The target is Crp, a DNA-binding transcriptional dual regulator from Rhodospirillales. The site runs along a helical face, with nonpolar patches set between arginines, and spills onto a short neighboring helix and several strands.

Target sequence: MGKGQEVLDRRVYGAGEVIFKEGEVGRRCAYLVQSGKVEISKTSGQGEVTILGHITEGGIFGEMALIDNHTRMAMARALEPTAVVIITEAVFEDKLRKADPFIRALLNIFVRNIRETTQRLVNRP

Starting minibinder: SISEEERRELAAHYRNLLEVLKEFLKQVDPEKVRLVDEFMKDVERFKRGKLSIRELLRRFEEVMKKVLPKDVQEMSREEALAEIRKEAQ

Here is the predicted structure of the unmutated complex.
């Protein structure tokens, strides 16, 4: 019974609900979207909103907080009912130390996502 | 076509991934950490505008082929999501 003490939380956000705010401190976790759509945005000092992207099923956001202690660099908001798996820093570090199959799966997703993002930028007119 | 802000953001995403990958490889195949460190230099060149986004992508695919375990490379998106869901309950 060496496994079973790590359980990832699931959470549902309603349409329009803010998941985290730009500048927020203290929540060191990443989110994996199971269903729905999340908008990532930044607001300038003059109130101008820039949309950085949208995250749908299979996408991960907020992951920079797992790796360095930076504050949230953007806002994340659900555009529709959105279900996520929450990957806390503690769970992530434990599984990484053990080279758990979870990390293998997560790396597959990370690699796919960054490839997709890069390809999208390459293909932009 | 790619703005300086977009370039910085993309470089940060690459750096994040590579740091996680290095920690993983230290556990399962430490010989491969050097290859990741070499590609990290390419990410820095890209960040500074010294490497095109097309060349960054090409080198990324090359290094991933060399350093990712075969099972990780061959896993489908659905298989990966299923594994992650198992840990949620």
């Amino acid at each position: 019974m060496g496994k079973g003490q790590e359980v990832l939380d699931r959470r549902v956000y309603g349409a329009g609900e803010v998941i985290f705010k730009e500048g927020e401190v203290g929540r060191r976790c990443a989110y994996l979207v199971q269903s729905g759509k999340v908008e990532i945005s930044k607001t300038s000092g003059q109130g101008e909103v820039t949309i950085l992207g949208h995250i749908t099923e299979g996408g991960i956001f907020g992951e920079m907080a797992l790796i360095d202690n930076h504050t949230r660099m953007a806002m994340a908001r659900a555009l529709e009912p959105t279900a996520v798996v929450i990957i806390t820093e503690a769970v992530f570090e434990d599984k990484l130390r053990k080279a758990d199959p979870f990390i293998r799966a997560l790396l597959n997703i990370f690699v796919r996502n960054i490839r997709e993002t890069t390809q999208r930028l390459v293909n932009r007119p | 076509s790619i703005s300086e802000e977009e370039r910085r953001e993309l470089a940060a995403h690459y750096r994040n991934l590579l740091e996680v990958l290095k920690e993983f490889l230290k556990q399962v195949d430490p010989e491969k950490v050097r290859l990741v460190d070499e590609f990290m230099k390419d990410v820095e060149r890209f960040k500074r505008g010294k490497l095109s986004i097309r060349e960054l992508l090409r080198r990324f695919e090359e290094v991933m082929k060399k350093v990712l375990p075969k099972d990780v490379q061959e896993m489908s998106r659905e298989e990966a999501l299923a594994e992650i869901r198992k840990e949620a309950q």

Structures and outcomes here are computed rather than measured, so read every effect on binding as a prediction. Each step edits the parent, the best design so far. Edited positions are the binder's, and the residues they touch are the target's.

## Step 1

What follows from R54L, E61K, E87V and A88G? R54 touches V122, E61 and E87 form salt bridges with R115 and K95, and A88 meets R10 and V85.

Predicted binding holds level, and the parent stays. Both bridges vanish while K61 and V87 still pack there, so neither bridge seems essential.

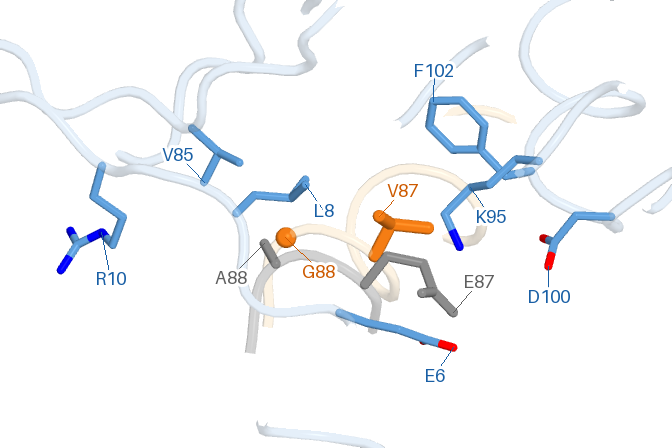
E87V and A88G near target L8, K95 and F102, with old side chains gray, new ones orange and target residues blue. The close-ups each come from a single predicted structure, whose polar contacts are dashed; only those that persist from model to model count as bonds in the text.

## Step 2

How do F24Q, I53F, V72Y and R77Q fare? F24 lies against I103, R104 and L107, I53 against T118, L121 and V122, and V72 against R104 and N108; R77 pairs with E116.

The variant scores below the parent. Q24 keeps only L107, F53 only L121, and the E116 bridge goes. Thinner packing at two nonpolar patches may be responsible.

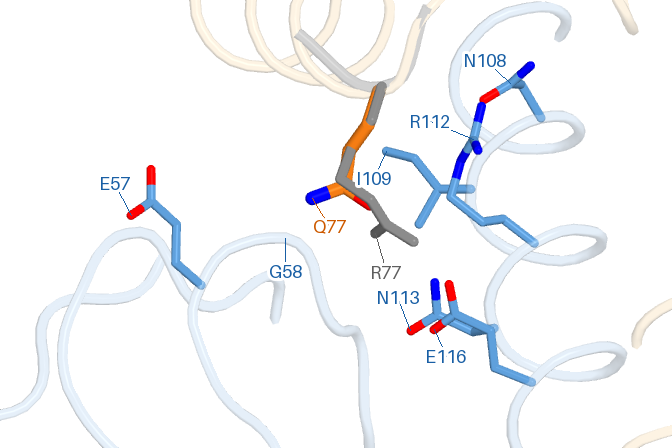
R77Q beside target R112 and E116.

## Step 3

What about E6L, E61P, L68M and S76V? E6 pairs with R124 and E61 with R115, L68 touches V111, and S76 grazes N108 and R112.

Predicted binding is far weaker, and the model finds no reliable placement. Proline lacks a backbone NH and may disrupt the binder's third helix, though it is not tested alone.

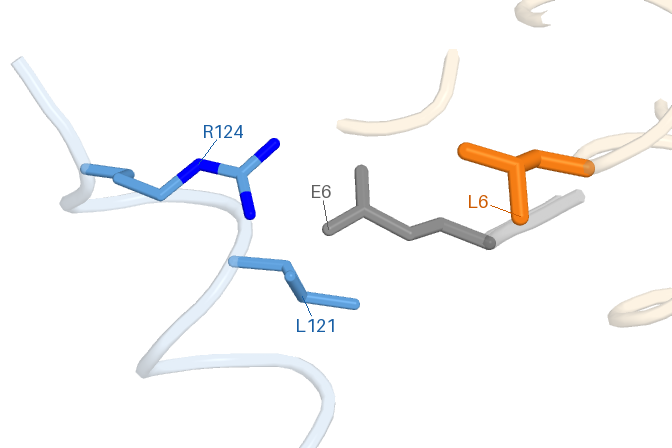
E6L, overlaid on the parent's pose, near target L121 and R124.

## Step 4

Where do H13R, N16Q, F24W and I53S lead? H13 hydrogen-bonds to E63, N16 touches M64 and I67, and F24 and I53 cover their nonpolar patches.

Computed binding goes down. R13 bonds to T117 instead, and Q16 and W24 keep their partners. Small, polar S53 hardly reaches T118, L121 or V122, a plausible cost.

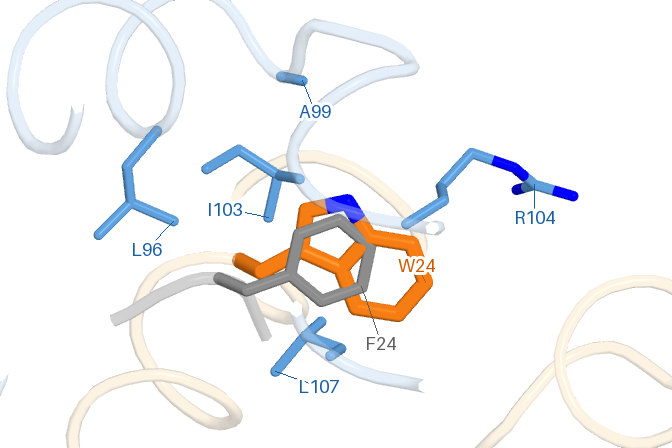
F24W among target I103, R104 and L107.

## Step 5

What happens with L17Y, F24Y, R77L and E87Y? L17 contacts F110, V111 and I114, F24 covers I103 and L107, and R77 and E87 pair with E116 and K95.

The design is about as likely to bind, by the model, and is set aside. Y24 keeps its patch and hydrogen-bonds to R104, while Y87 bonds to D100. These gains may offset the lost bridges and Y17's lost contact with V111.

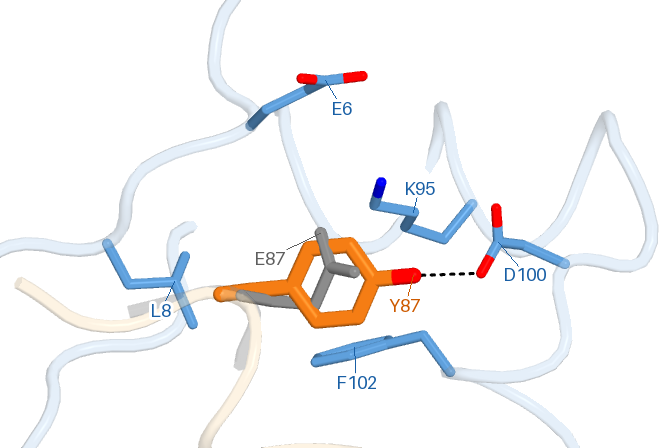
E87Y near target K95, D100 and F102.

## Step 6

How does the model judge L10V, V20W and S76W? V20 sits among I67, F92 and F110, while L10 and S76 only brush the target.

It predicts worse binding. W20 adds L106 and L107, so contact counts alone do not explain this. The large ring may crowd a space suited to valine.

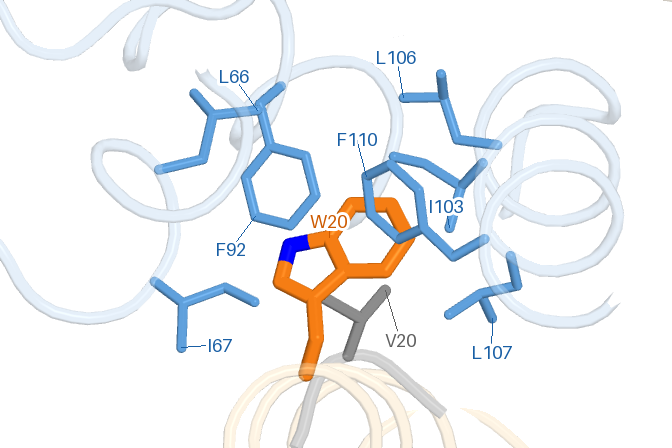
V20W among target I67, F92, L107 and F110.

## Step 7

What do E5D, I53V and L81Y do? E5 grazes K42, I53 covers T118, L121 and V122, and L81 meets L32, G58 and I109.

Computed binding hardly moves, so the parent remains. V53 holds L121 and V122, suggesting that a smaller branched side chain suffices. Y81 trades L32 for G59 and I60.

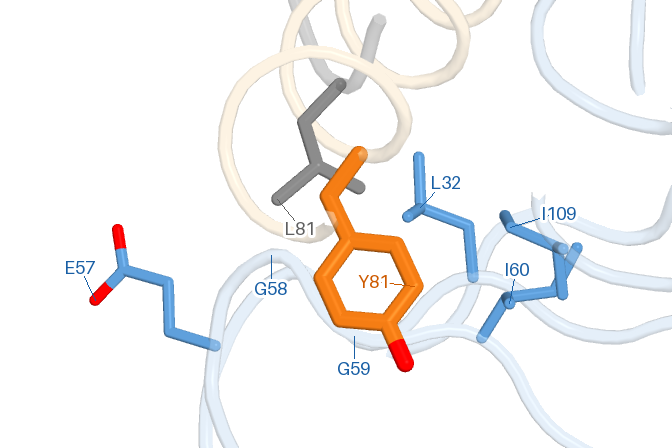
L81Y beside target G58, G59, I60 and I109.

## Step 8

What comes of Q27S, D71N and E87T? Q27 lies loosely near L96, while D71 and E87 pair with R104 and K95.

The variant scores alongside the parent, which stays. N71 hydrogen-bonds to R104, and T87 rests on K95 and F102. Neutral polar groups apparently can replace these acids.

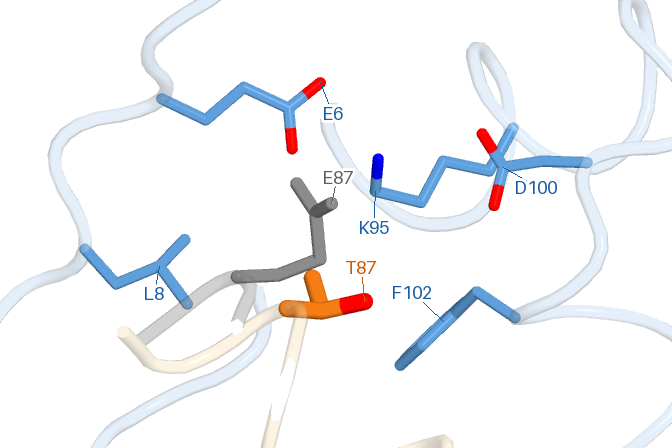
E87T near target K95 and F102.

## Step 9

And L10A, E23L, L57F and E87S? L10 skims I114 and L121, E23 touches L96, L57 meets T118 and Q119, and E87 pairs with K95.

Predicted binding is again similar, and nothing carries forward. L23 retains L96, F57 adds R115, and S87 hydrogen-bonds to K95. Keeping the main partners probably cushions the edits.

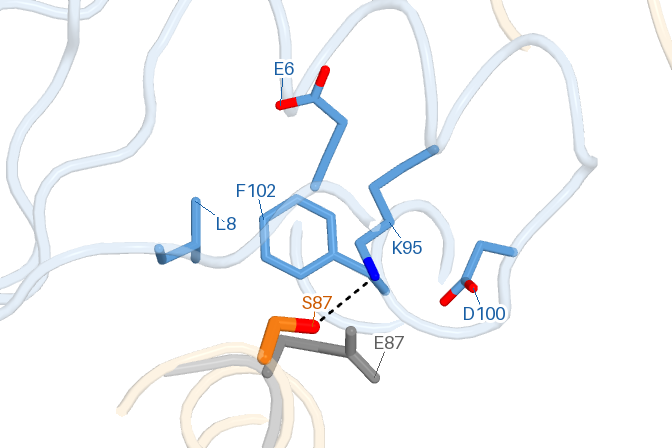
S87, from the edit E87S, near target L8, K95 and F102.

## Step 10

How do L17I, R77K, I84N and E87D compare? L17 touches F110, V111 and I114, and I84 meets L32, F102, A105 and L106; R77 and E87 form their salt bridges.

They leave computed binding roughly unchanged and are dropped. I17 loses V111, K77 loses E116, and D87 keeps K95. N84 packs only on F102, but its hydrogen bond to the G58 backbone may compensate.

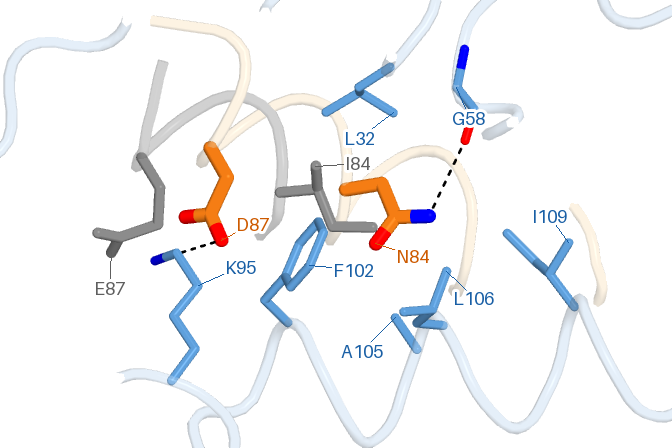
E87D and I84N near target G58, K95 and F102.

## Step 11

What results from A12V, L21I and F24A? A12 grazes M64, while L21 and F24 share L107, with F24 also reaching I103 and R104.

The design is less likely to bind, by the model. V12 now packs on M64, but I21 and A24 scarcely reach the target. Uncovering the L107 patch is the likely cost.

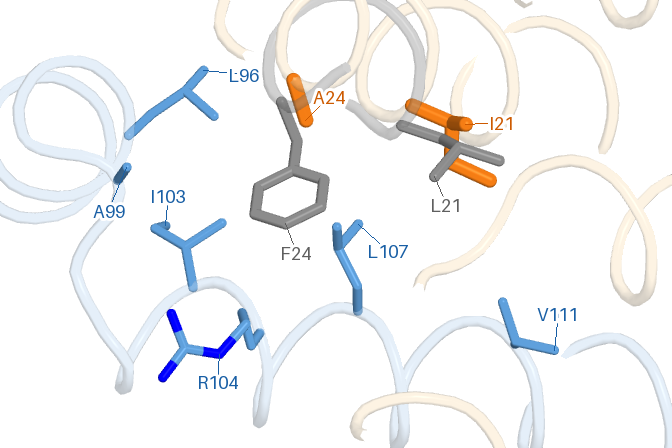
F24A and L21I near target I103, L107 and V111.

## Step 12

What do E9N, E19K and E61D bring? E9 skims M73, E19 rests on I67, and E61 pairs with R115.

Predicted binding is stronger, and this design becomes the parent. K19 and D61 keep the same partners, N9 has no steady contact, and binder Q89 gains a backbone hydrogen bond to R10. These small shifts do not clearly explain the gain.

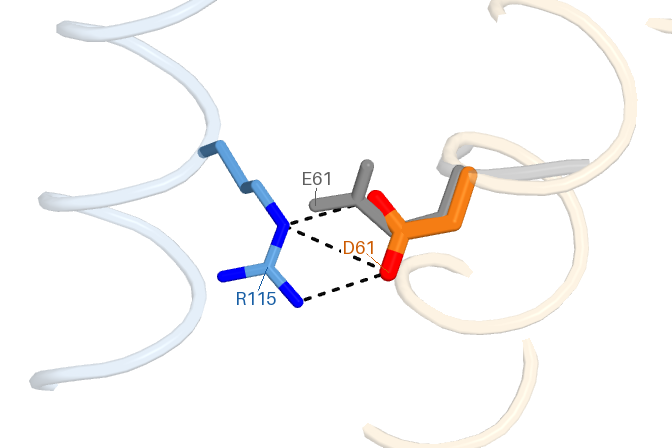
E61D beside target R115.

## Step 13

Where do H13I, I53H, V72W and E83I take it? H13 now touches M64, I53 covers T118, L121 and V122, V72 meets R104 and N108, and E83 meets P101 and A105.

The variant scores below the parent. I13 moves to I114, H53 loses T118, and I83 loses P101. W72 reaches L107, but binder L68 and M75 shed contacts, so its bulk may disturb its neighbors.

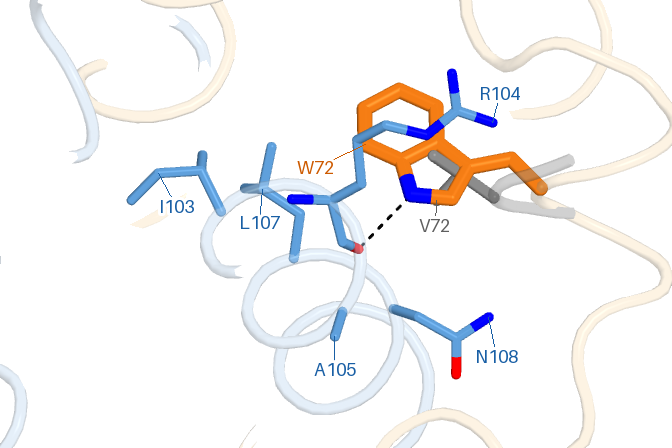
V72W near target R104, L107 and N108.

## Step 14

What follows I2V, K19Y, E23K and P69R? I2 brushes L121 and R124, K19 touches I67, E23 touches L96, and P69 grazes R104.

Computed binding goes down. Y19 keeps I67 and K23 adds a salt bridge to E93, but R69 finds no steady partner. Binder L68 loses V111, so replacing the adjacent proline may loosen that loop.

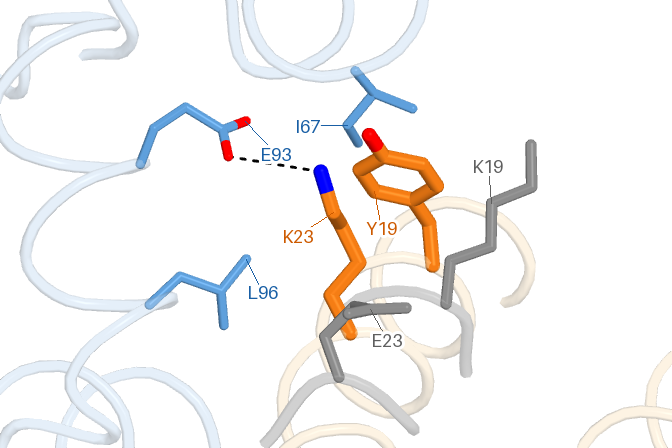
K19Y and E23K near target I67, E93 and L96.

## Step 15

How do Q27N, M75L, A80I and R85K fare? Q27 bonds to the L96 backbone, M75 grips R104, A105, N108 and R112, A80 meets A105, N108 and I109, and R85 pairs with E57.

This design is predicted to bind worse. N27 loses its bond, L75 and K85 lack steady contacts, and I80 keeps only A105. Branched isoleucine may fit poorly here and push this part of the binder away.

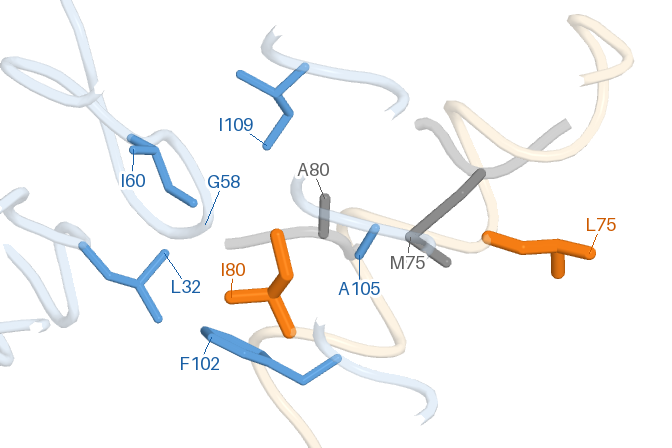
A80I and M75L, with the old binder overlaid on the new pose, near target A105 and I109.

## Step 16

What about N16F, D61Y, A80Q and R85S? N16 touches M64 and I67, D61 pairs with R115, A80 meets A105, N108 and I109, and R85 pairs with E57.

Computed binding goes up, making this the parent. F16 spreads over E63, M64, I67 and F110, Y61 packs on R115, and Q80 hydrogen-bonds to N108 and R112. The added packing and bonds plausibly outweigh two lost salt bridges.

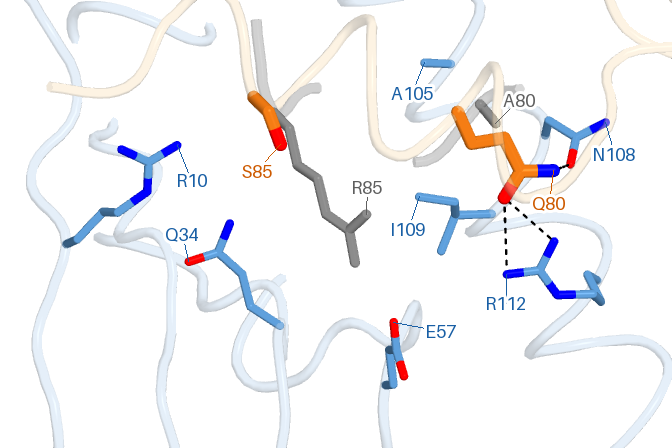
A80Q and R85S near target E57, N108 and R112.

## Step 17

What happens with F39H, K50E, Q80A and S85R? F39 and K50 have no steady target contact, Q80 bonds to N108 and R112, and S85 grazes R10 and Q34.

The variant scores above the parent and replaces it. A80 regains A105, and R85 pairs with E57 and bonds to Q34. These restored residues may help, although H39 and E50, still without contacts, could act indirectly.

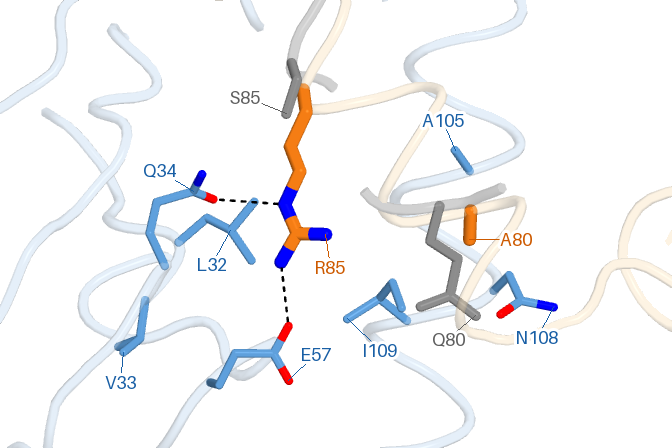
Q80A and S85R near target Q34, E57 and A105.

## Step 18

What do Q27M, Y61E and S76W do? Q27 bonds to the L96 backbone, Y61 packs on R115, and S76 skims N108 and R112.

Predicted binding is about the same, and the parent stays. M27 rests on R97, W76 barely reaches R112, and E61 restores the R115 bridge, again suggesting that this charge pair is optional.

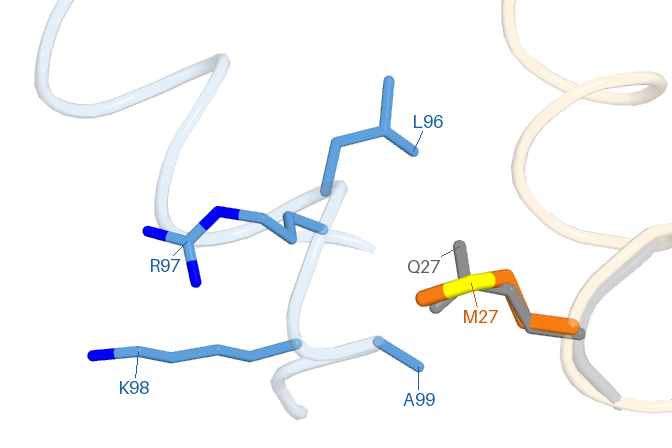
Q27M near target L96 and R97.

The best design comes from step 17 and is predicted to bind far better than the start, with a confidently modeled interface. It carries E9N, N16F, E19K, F39H, K50E and E61Y.

Final sequence: SISEEERRNLAAHYRFLLKVLKEFLKQVDPEKVRLVDEHMKDVERFKRGELSIRELLRRFYEVMKKVLPKDVQEMSREEALAEIRKEAQ

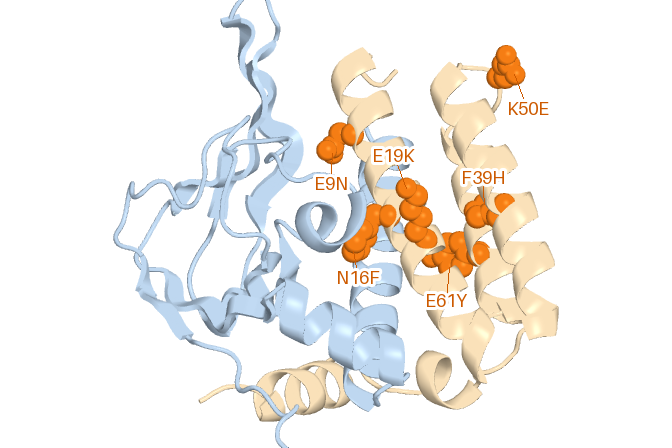
The final complex, with the target pale blue, the binder pale orange and side chains that differ from the start as orange spheres.

Because edits come in groups, preferences at single positions remain inferences. The predictions favor nonpolar coverage of the target's long helix: phenylalanine or tyrosine at binder position 24 over I103 and L107, isoleucine or valine at 53 over L121 and V122, and binder L17, L21 and F60 along the middle. They also favor phenylalanine at 16 against target M64, I67 and F110, compact side chains at 20 and 72, and binder M75 and A80 beside target N108. Arginine at 85 suits target E57, while 61 and 87 tolerate varied side chains without their salt bridges.

Features to avoid, judging by the designs predicted to bind worse, are proline within the third helix, loss of the ring at 24, polar or aromatic residues at 53, large rings at 20 or 72, and isoleucine at 80.